# Fitting a helical minibinder to a DUF2147 protein

A phenylalanine sits on a strand of our target, just past a loop carrying a tryptophan. Nearby lie a tyrosine and several acidic side chains. The target is a DUF2147 domain-containing protein from the Parcubacteria group, and the binder is a 64-residue miniprotein.

Target sequence: MAMKRIAILLTLCLLSNSVQASDDPSEIYGFWATEDNGRIEIRPCANNVGTLCGIIHDADTDAASLKRNGHVLLEEFIYSGDRSWKKGLIHDPEGGGTYNGKLYLLDKDTVKLKGCAWIFCGSKIWTRIHEEESRMR

Starting binder: SQEEIEAQKEKIRSIIREKVASGELSAEDADTLLSKLDAISISKPQGRQLFVMLEIGKKLQQQQ

The predicted pose of the binder on its target:
């Protein structure tokens, strides 16, 4: 009876999808939807390109949205490795308070914002807006 | 989430009670902070609720 053969295989392949954490801080740039129907643009800060800023860019054109658009919500976030940005500032657009913040890119389409004052912290999850949804003008 | 916000509110109430019991916070100041905390309603946007709680936390930090 035969025989046969071998089958190499293979396989193994490979494994390697180990692109583990691609350490590319620019991956977080782009437009993000908040849980409250807001839209935030994440980009390098214009006055300090080594840090990260977040700007409100809501899609609506009513008077309230026009008043909030352009507000710097996130400022001076510093890339700290491991897809995290720390030592940032979060500016409340309505109350005017400023709080310590951190950002975590959980996957290519999900970011977590953590805000703290003293020992109290809370977090929000934002989801990436894909290019066809983010082009308004 | 709503559950997360309610848990934070209870945590803040507990700290206010501790500071009143220790004398670090007057009963009058505690009533003011508790009123702000109780005014947070589930109908507010969740981002707004978070900022109000952070504001209260910052004020508690300033009381020592």
């Amino acid at each position: 009876m035969a025989m046969k053969r071998i089958a190499i295989l293979l396989t193994l392949c490979l494994l390697s999808n180990s692109v583990q954490a691609s350490d590319d801080p620019s991956e977080i740039y782009g437009f993000w939807a908040t849980e409250d129907n807001g839209r935030i643009e994440i980009r390098p800060c214009a006055n300090n390109v080594g840090t990260l800023c977040g700007i409100i860019h809501d899609a609506d054109t009513d008077a309230a949205s026009l008043k909030r658009n352009g507000h710097v919500l996130l400022e001076e976030f510093i890339y700290s490795g491991d897809r995290s940005w720390k030592k940032g500032l979060i500016h409340d657009p309505e109350g005017g308070g400023t709080y310590n913040g951190k950002l975590y890119l959980l996957d290519k389409d999900t970011v977590k914002l953590k805000g703290c004052a003293w020992i109290f912290c809370g977090s929000k999850i934002w989801t990436r807006i894909h290019e066809e949804e983010s082009r308004m003008r | 989430s709503q559950e997360e916000i309610e848990a934070q509110k209870e945590k803040i109430r507990s700290i206010i009670r501790e500071k009143v019991a220790s004398g670090e916070l007057s009963a009058e100041d505690a009533d003011t902070l508790l009123s702000k905390l109780d005014a947070i309603s589930i109908s507010k946007p969740q981002g707004r609720q978070l900022f109000v709680m952070l504001e209260i936390g910052k004020k508690l930090q300033q009381q020592q």

All structures and binding effects here are model predictions, so experiments might show something different.

The binder's helix 1 lies against target Trp118 and Phe120, while helix 3 stretches from that pair to target Tyr99, Asp92 and Glu94. Substitutions are always in the binder, and each variant is compared with the reference, the best design so far.

## The aromatic contacts of helices 1 and 3

Ile12 touches target Phe120, while Phe51 rests on target Ile90, Asp92, Pro93 and Tyr99. Introducing Ile12Leu/Phe51His decreases predicted affinity, and no reliable pose emerges. Polar histidine may suit that partly hydrophobic patch poorly, but either substitution could be responsible.

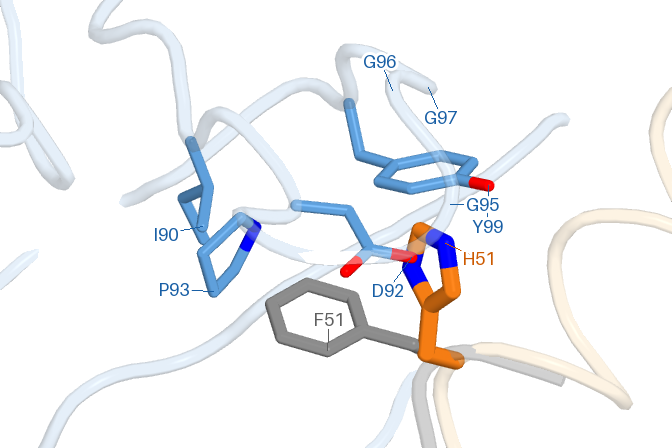
Phe51His laid onto the earlier pose near target Ile90, Asp92, Pro93 and Tyr99, with the old side chain gray, the new orange and the target blue. Dashes in these pictures mark polar contacts in a single prediction; the text follows the consensus of the predictions, so the two can differ.

Glu4Asp/Phe51Trp enlarges the same ring and shortens a helix 1 residue that grazes target Ser123. The prediction is likely on par with the reference. Tryptophan adds target Leu73 and His91, Asp4 makes no lasting contact, and binder Gln46 loses its hydrogen bond to target Lys124. Gains and losses may cancel.

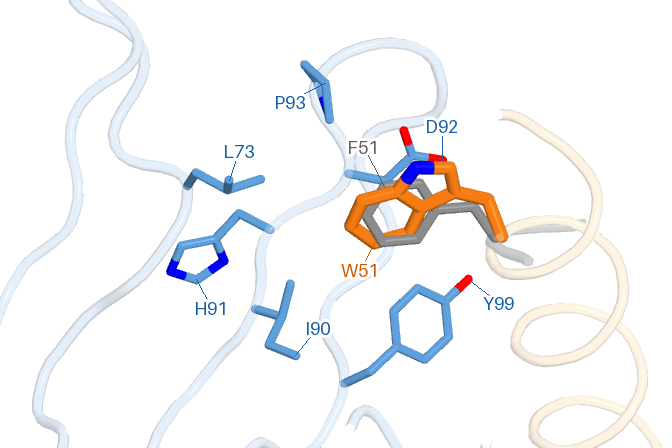
Phe51Trp among target Leu73, Ile90, His91, Asp92, Pro93 and Tyr99.

With Ile12Met, again at the contact with target Phe120, the modelled association seems to improve, and this becomes the reference. Methionine keeps that contact and binder Gln8 joins it, although Lys19 leaves target Trp118. A flexible, unbranched chain may fit the ring better.

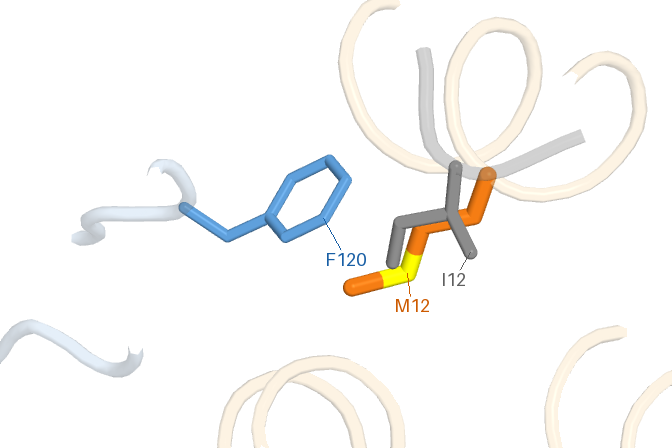
Ile12Met beside target Phe120.

Leu54Ile alters a helix 3 residue nestled against target Tyr99, Gly115, Cys116 and Ala117. The prediction: a far worse binder, with no dependable placement. Isoleucine has leucine's volume but branches next to the backbone, so shape is the likely problem.

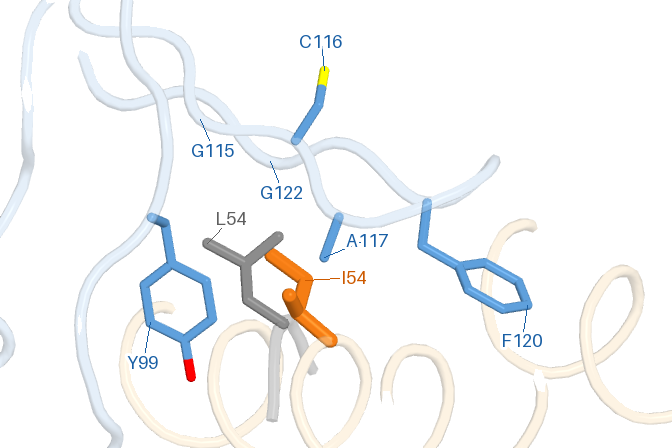
Leu54Ile near target Tyr99, Gly115, Cys116 and Ala117.

Lys11Phe puts a ring on helix 1 where lysine lies along target Ile119 and Phe120. Honestly, it looks like a wash in the model. Phenylalanine touches the same pair, suggesting that lysine's hydrocarbon stem already does the job.

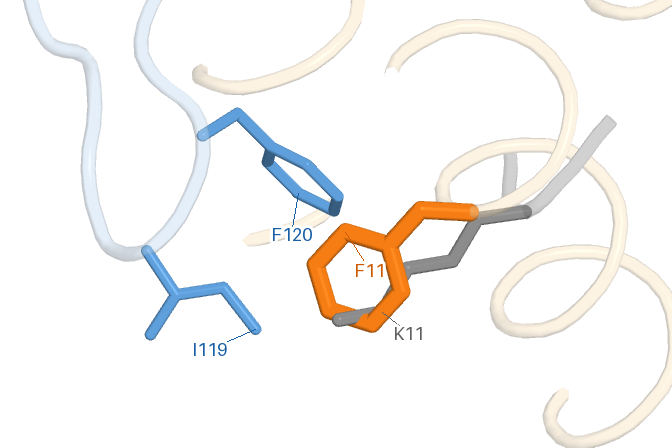
Lys11Phe beside target Ile119 and Phe120.

## The binder's loop and the face of helix 3

Gln46Trp replaces a loop residue whose backbone hydrogen-bonds to target Lys124. As computed, it appears to compromise binding. Tryptophan reaches a different patch, including target Ile40, Ile56 and Asp58, while binder Gln8 leaves target Phe120 and binder Lys58 loses its bond to target Thr98. The new contacts may pull the binder out of position.

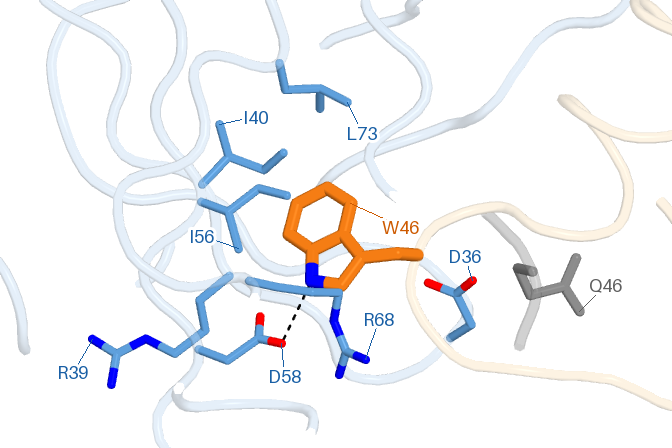
Gln46Trp near target Asp36, Ile40, Ile56 and Asp58, with the old binder laid onto the new pose.

Gln46Arg/Gln61Asn changes that loop position and a helix 3 contact with target Trp118. Introducing the pair leaves predicted affinity essentially unchanged. Asn61 hydrogen-bonds to the tryptophan, and Arg46 forms a salt bridge with target Glu35. It also approaches positively charged target Lys124, which may offset the benefit.

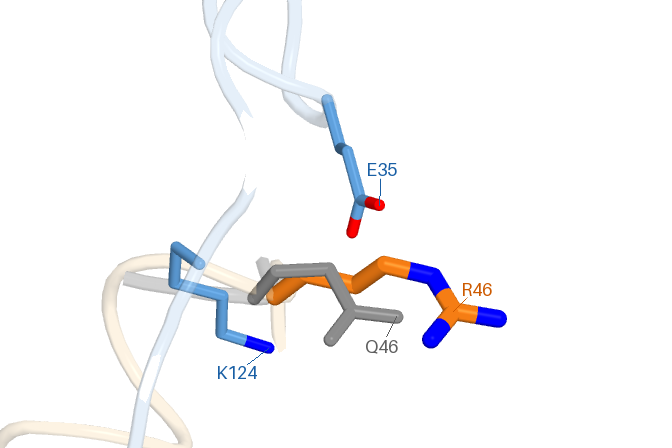
Gln46Arg with target Glu35 and Lys124.

Leu54Val shortens the side chain facing target Tyr99 and Gly115 through Ala117: likely a far poorer binder than the reference, by prediction. The model cannot settle on a pose. Valine shares isoleucine's early branch, reinforcing the idea that leucine's shape matters.

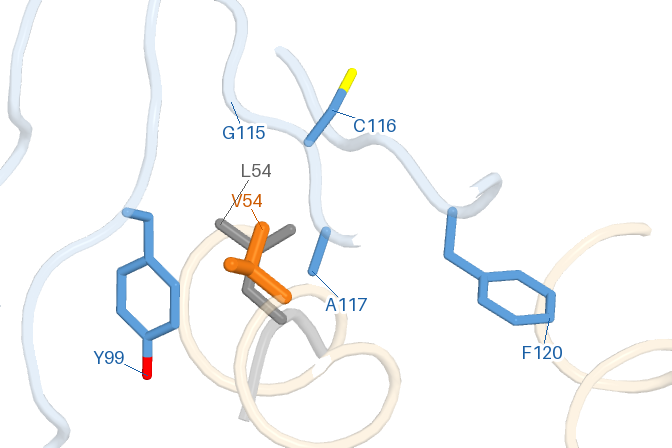
Leu54Val near target Tyr99, Gly115, Cys116 and Ala117.

Phe51Ile removes the ring that now spans target Leu73, Ile90, Asp92, Pro93 and Tyr99. With it, the predicted association seems to deteriorate. Isoleucine reaches only Asp92, so this patch probably needs a broad ring as well as hydrophobicity.

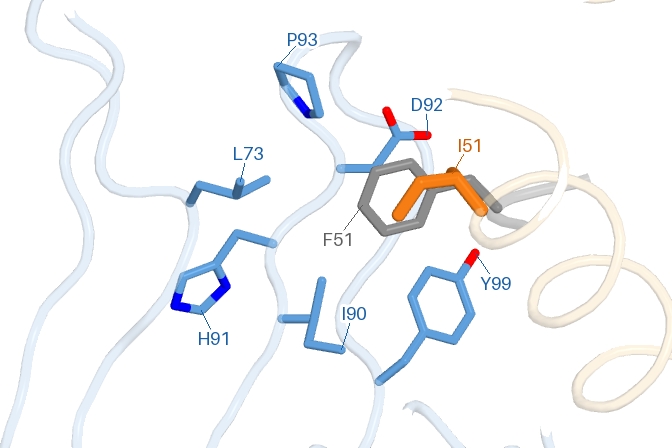
Phe51Ile among target Leu73, Ile90, Asp92, Pro93 and Tyr99.

## Around target Trp118 and Phe120

Met12Val trims a contact with target Phe120. The computed result: a worse binder. Valine still touches the ring, but binder Gln8 and Lys11 no longer do, so a short side chain here may change how helix 1 sits.

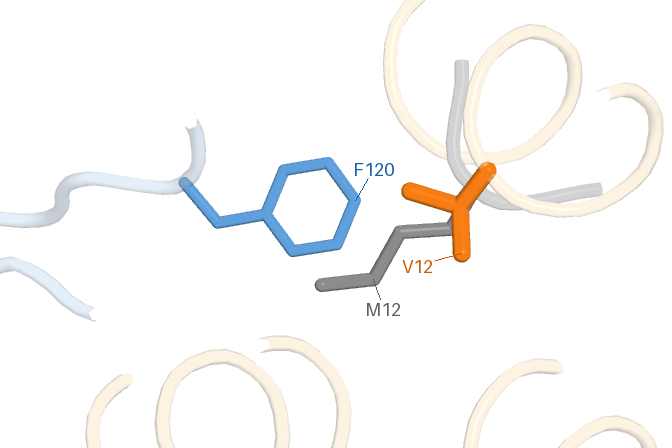
Met12Val beside target Phe120.

Leu60Ala cuts back a helix 3 residue lying against target Trp118. Frankly, the prediction looks like a step backward. Alanine keeps that contact, but binder Gln8 and Lys11 leave target Phe120, and Gln46 loses its bond to target Lys124. Leucine's bulk may support the surrounding interface.

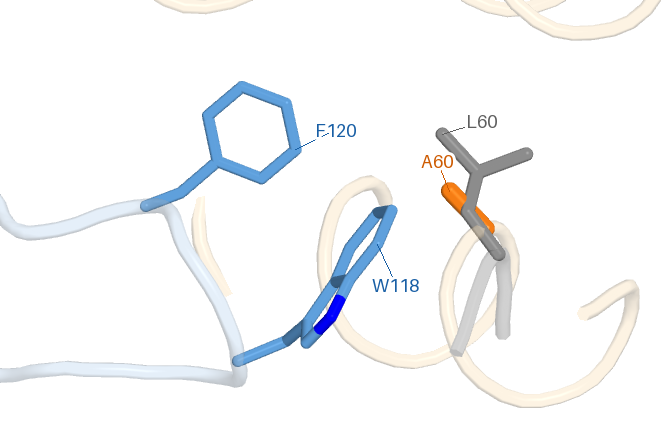
Leu60Ala with target Trp118 and Phe120.

Gln61Ser shrinks another neighbour of target Trp118 and, per the model, appears neutral. Serine still touches the ring, though binder Lys58 loses its bond to target Thr98. As with asparagine earlier, a smaller polar residue seems sufficient.

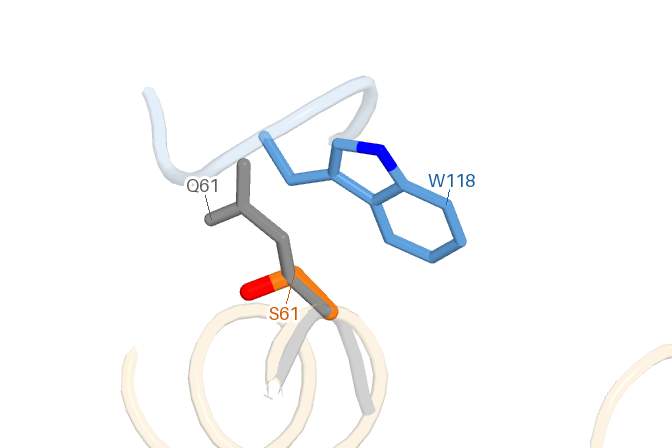
Gln61Ser beside target Trp118.

On helix 1, Gln8 touches target Phe120 and hydrogen-bonds to the backbone of target Cys121, while the binder's terminal Gln64 touches target Trp118. Introducing Gln8Ser/Gln64Ser leaves expected affinity about the same. Ser8 preserves the bond, Ser64 has no stable partner, and binder Glu4 gains hydrogen bonds to target Ser123, perhaps compensating for lost packing.

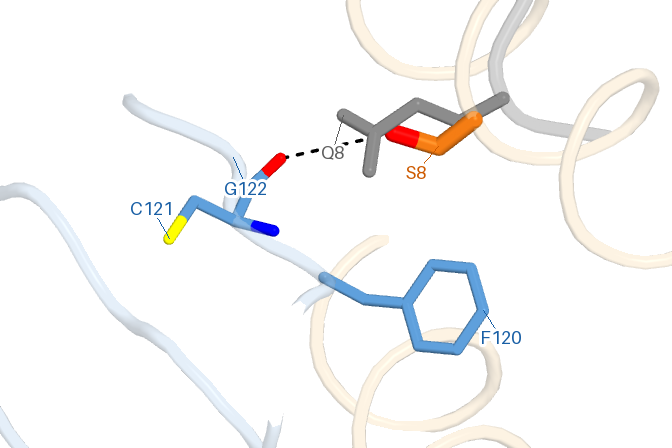
Gln8Ser near target Phe120, Cys121 and Gly122.

Lys11Trp/Met12Ile changes neighbours that both touch target Phe120, with Lys11 also on target Ile119. The model puts it roughly level with the reference. Both positions keep their partners. Since isoleucine alone trails methionine, tryptophan may be making up the difference.

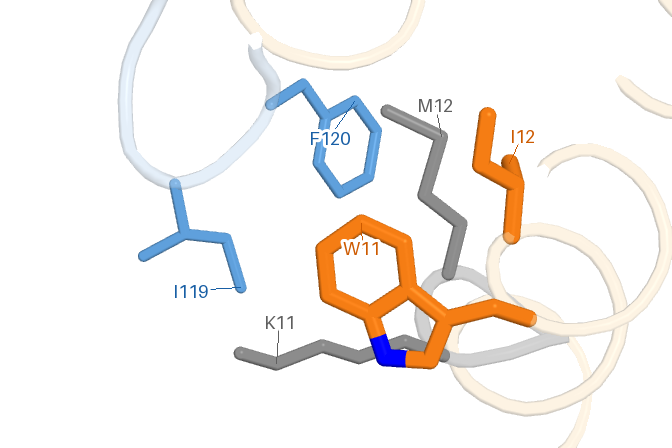
Lys11Trp/Met12Ile beside target Ile119 and Phe120.

## The charged edge

Ile15Thr/Pro45Phe alters a helix 1 contact with target Phe120 and a loop contact with target Asp36. With this pair, the computed association seems to improve, and both substitutions enter the reference. Thr15 touches target Trp118 and Phe120, while Phe45 lies against target Lys124 and makes a backbone hydrogen bond to it. Binder Lys11 also bonds to the backbone of target Ile119, and Lys19 regains target Trp118. The binder may be better seated, though neither substitution can be credited alone.

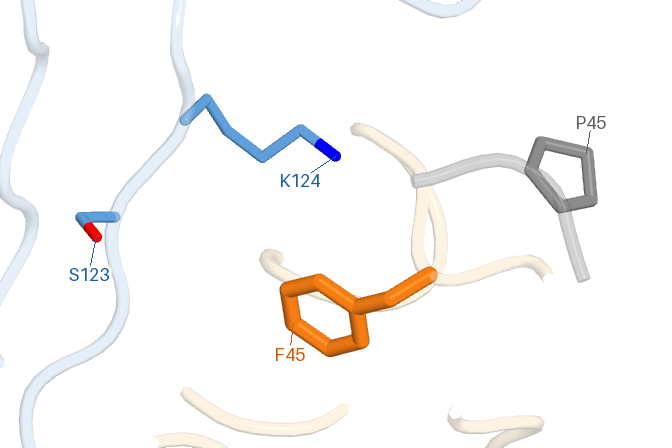
Pro45Phe near target Ser123 and Lys124, with the old binder laid onto the new pose.

Phe45Glu/Arg48His replaces that ring on target Lys124, along with the helix 3 arginine that forms salt bridges with target Asp92 and Glu94. The prediction: little change in binding. Glu45 sits near like charges on target Asp36 and Glu94, and His48 only brushes the latter. These unfavorable-looking contacts do not explain the tolerance.

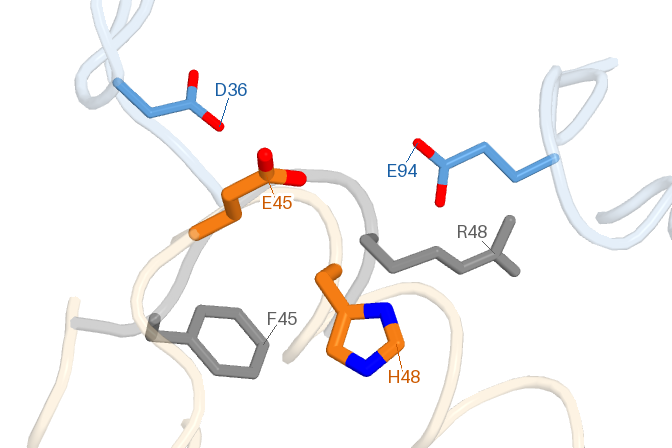
Phe45Glu/Arg48His near target Asp36 and Glu94, with the old binder laid onto the new pose.

Arg48Ile/Phe51Ile removes those salt bridges and the ring on the target's Ile90 and Tyr99 patch. This looks like a large step backward in the model, with no trustworthy pose. Phe51Ile is unfavorable alone in an earlier reference, and a greasy residue beside the target's acids may compound the damage.

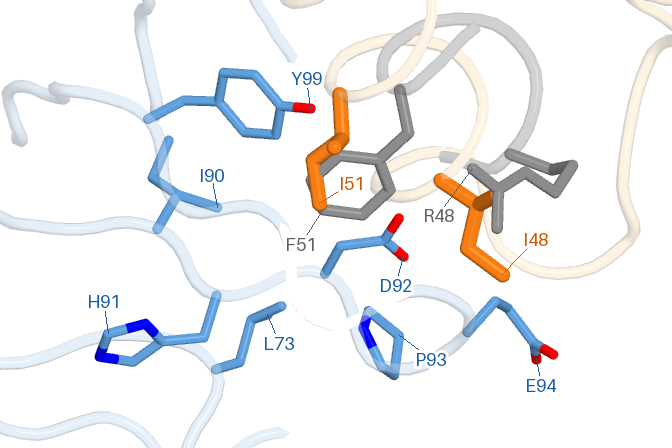
Arg48Ile/Phe51Ile near target Ile90, Asp92, Glu94 and Tyr99.

## Helix 3 against the target's strands

Gly57Trp adds bulk where the binder just skims target Ala117, Trp118 and Phe120. As modelled, it appears to compromise binding severely, and the binder cannot be placed with confidence. Glycine probably allows a close approach that leaves no room for tryptophan.

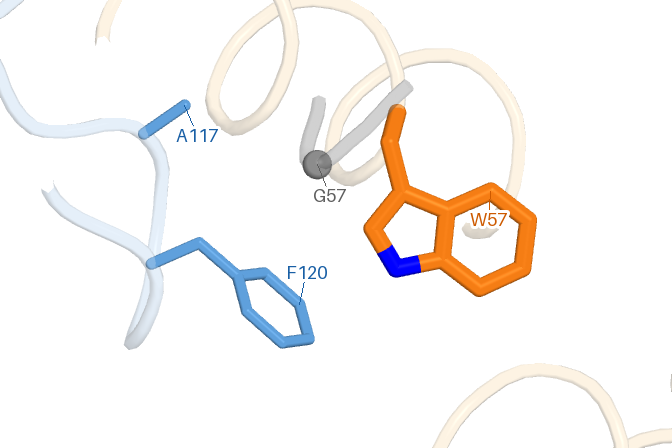
Gly57Trp laid onto the earlier pose near target Ala117 and Phe120.

Binder Met53 makes only glancing contact with target Cys121. Introducing Met53Phe greatly increases predicted affinity, and the variant becomes the reference. The ring packs against target Phe120 and Cys121, and binder Gly47 gains a backbone hydrogen bond to target Lys124. Phenylalanine likely fills space that methionine leaves open.

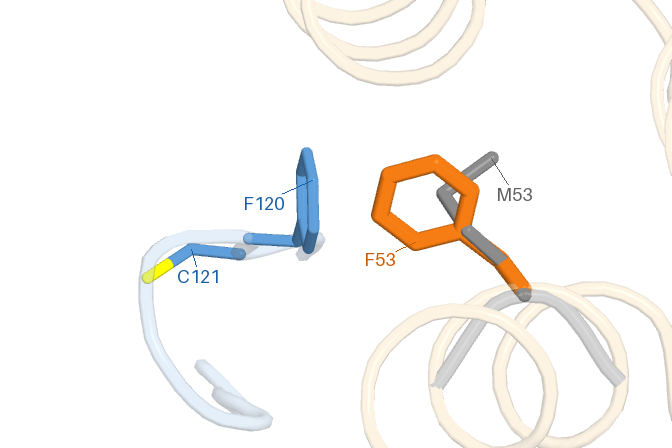
Met53Phe beside target Phe120 and Cys121.

## The whole interface

The best design carries Ile12Met/Ile15Thr/Pro45Phe/Met53Phe. It is predicted to bind far better than the start, with a confidently modelled interface.

Final binder: SQEEIEAQKEKMRSTIREKVASGELSAEDADTLLSKLDAISISKFQGRQLFVFLEIGKKLQQQQ

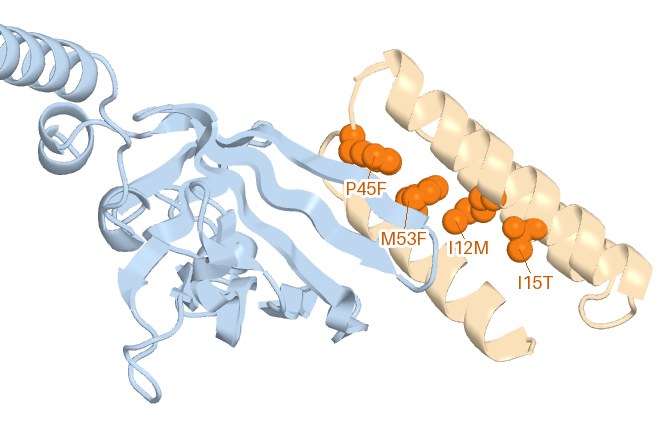
The final complex, with the target pale blue, the binder pale orange and side chains that differ from the start as orange spheres.

The predictions favor a binder that surrounds target Phe120, with phenylalanine at binder position 53, flexible methionine at 12 and leucine's bulk at 60. Helix 3 does best with leucine at 54 and a broad hydrophobic ring, phenylalanine or tryptophan, at 51. Thr15 and Phe45 help as a pair. Binder positions 8, 11 and 61 are more forgiving, and the Arg48 salt bridges are dispensable in at least one combination.

The same predictions argue against isoleucine or valine at 54, isoleucine at 51, small side chains at 12 or 60, and tryptophan at 46 or in place of Gly57. They favor added bulk where it fills out the existing interface without displacing its neighbours.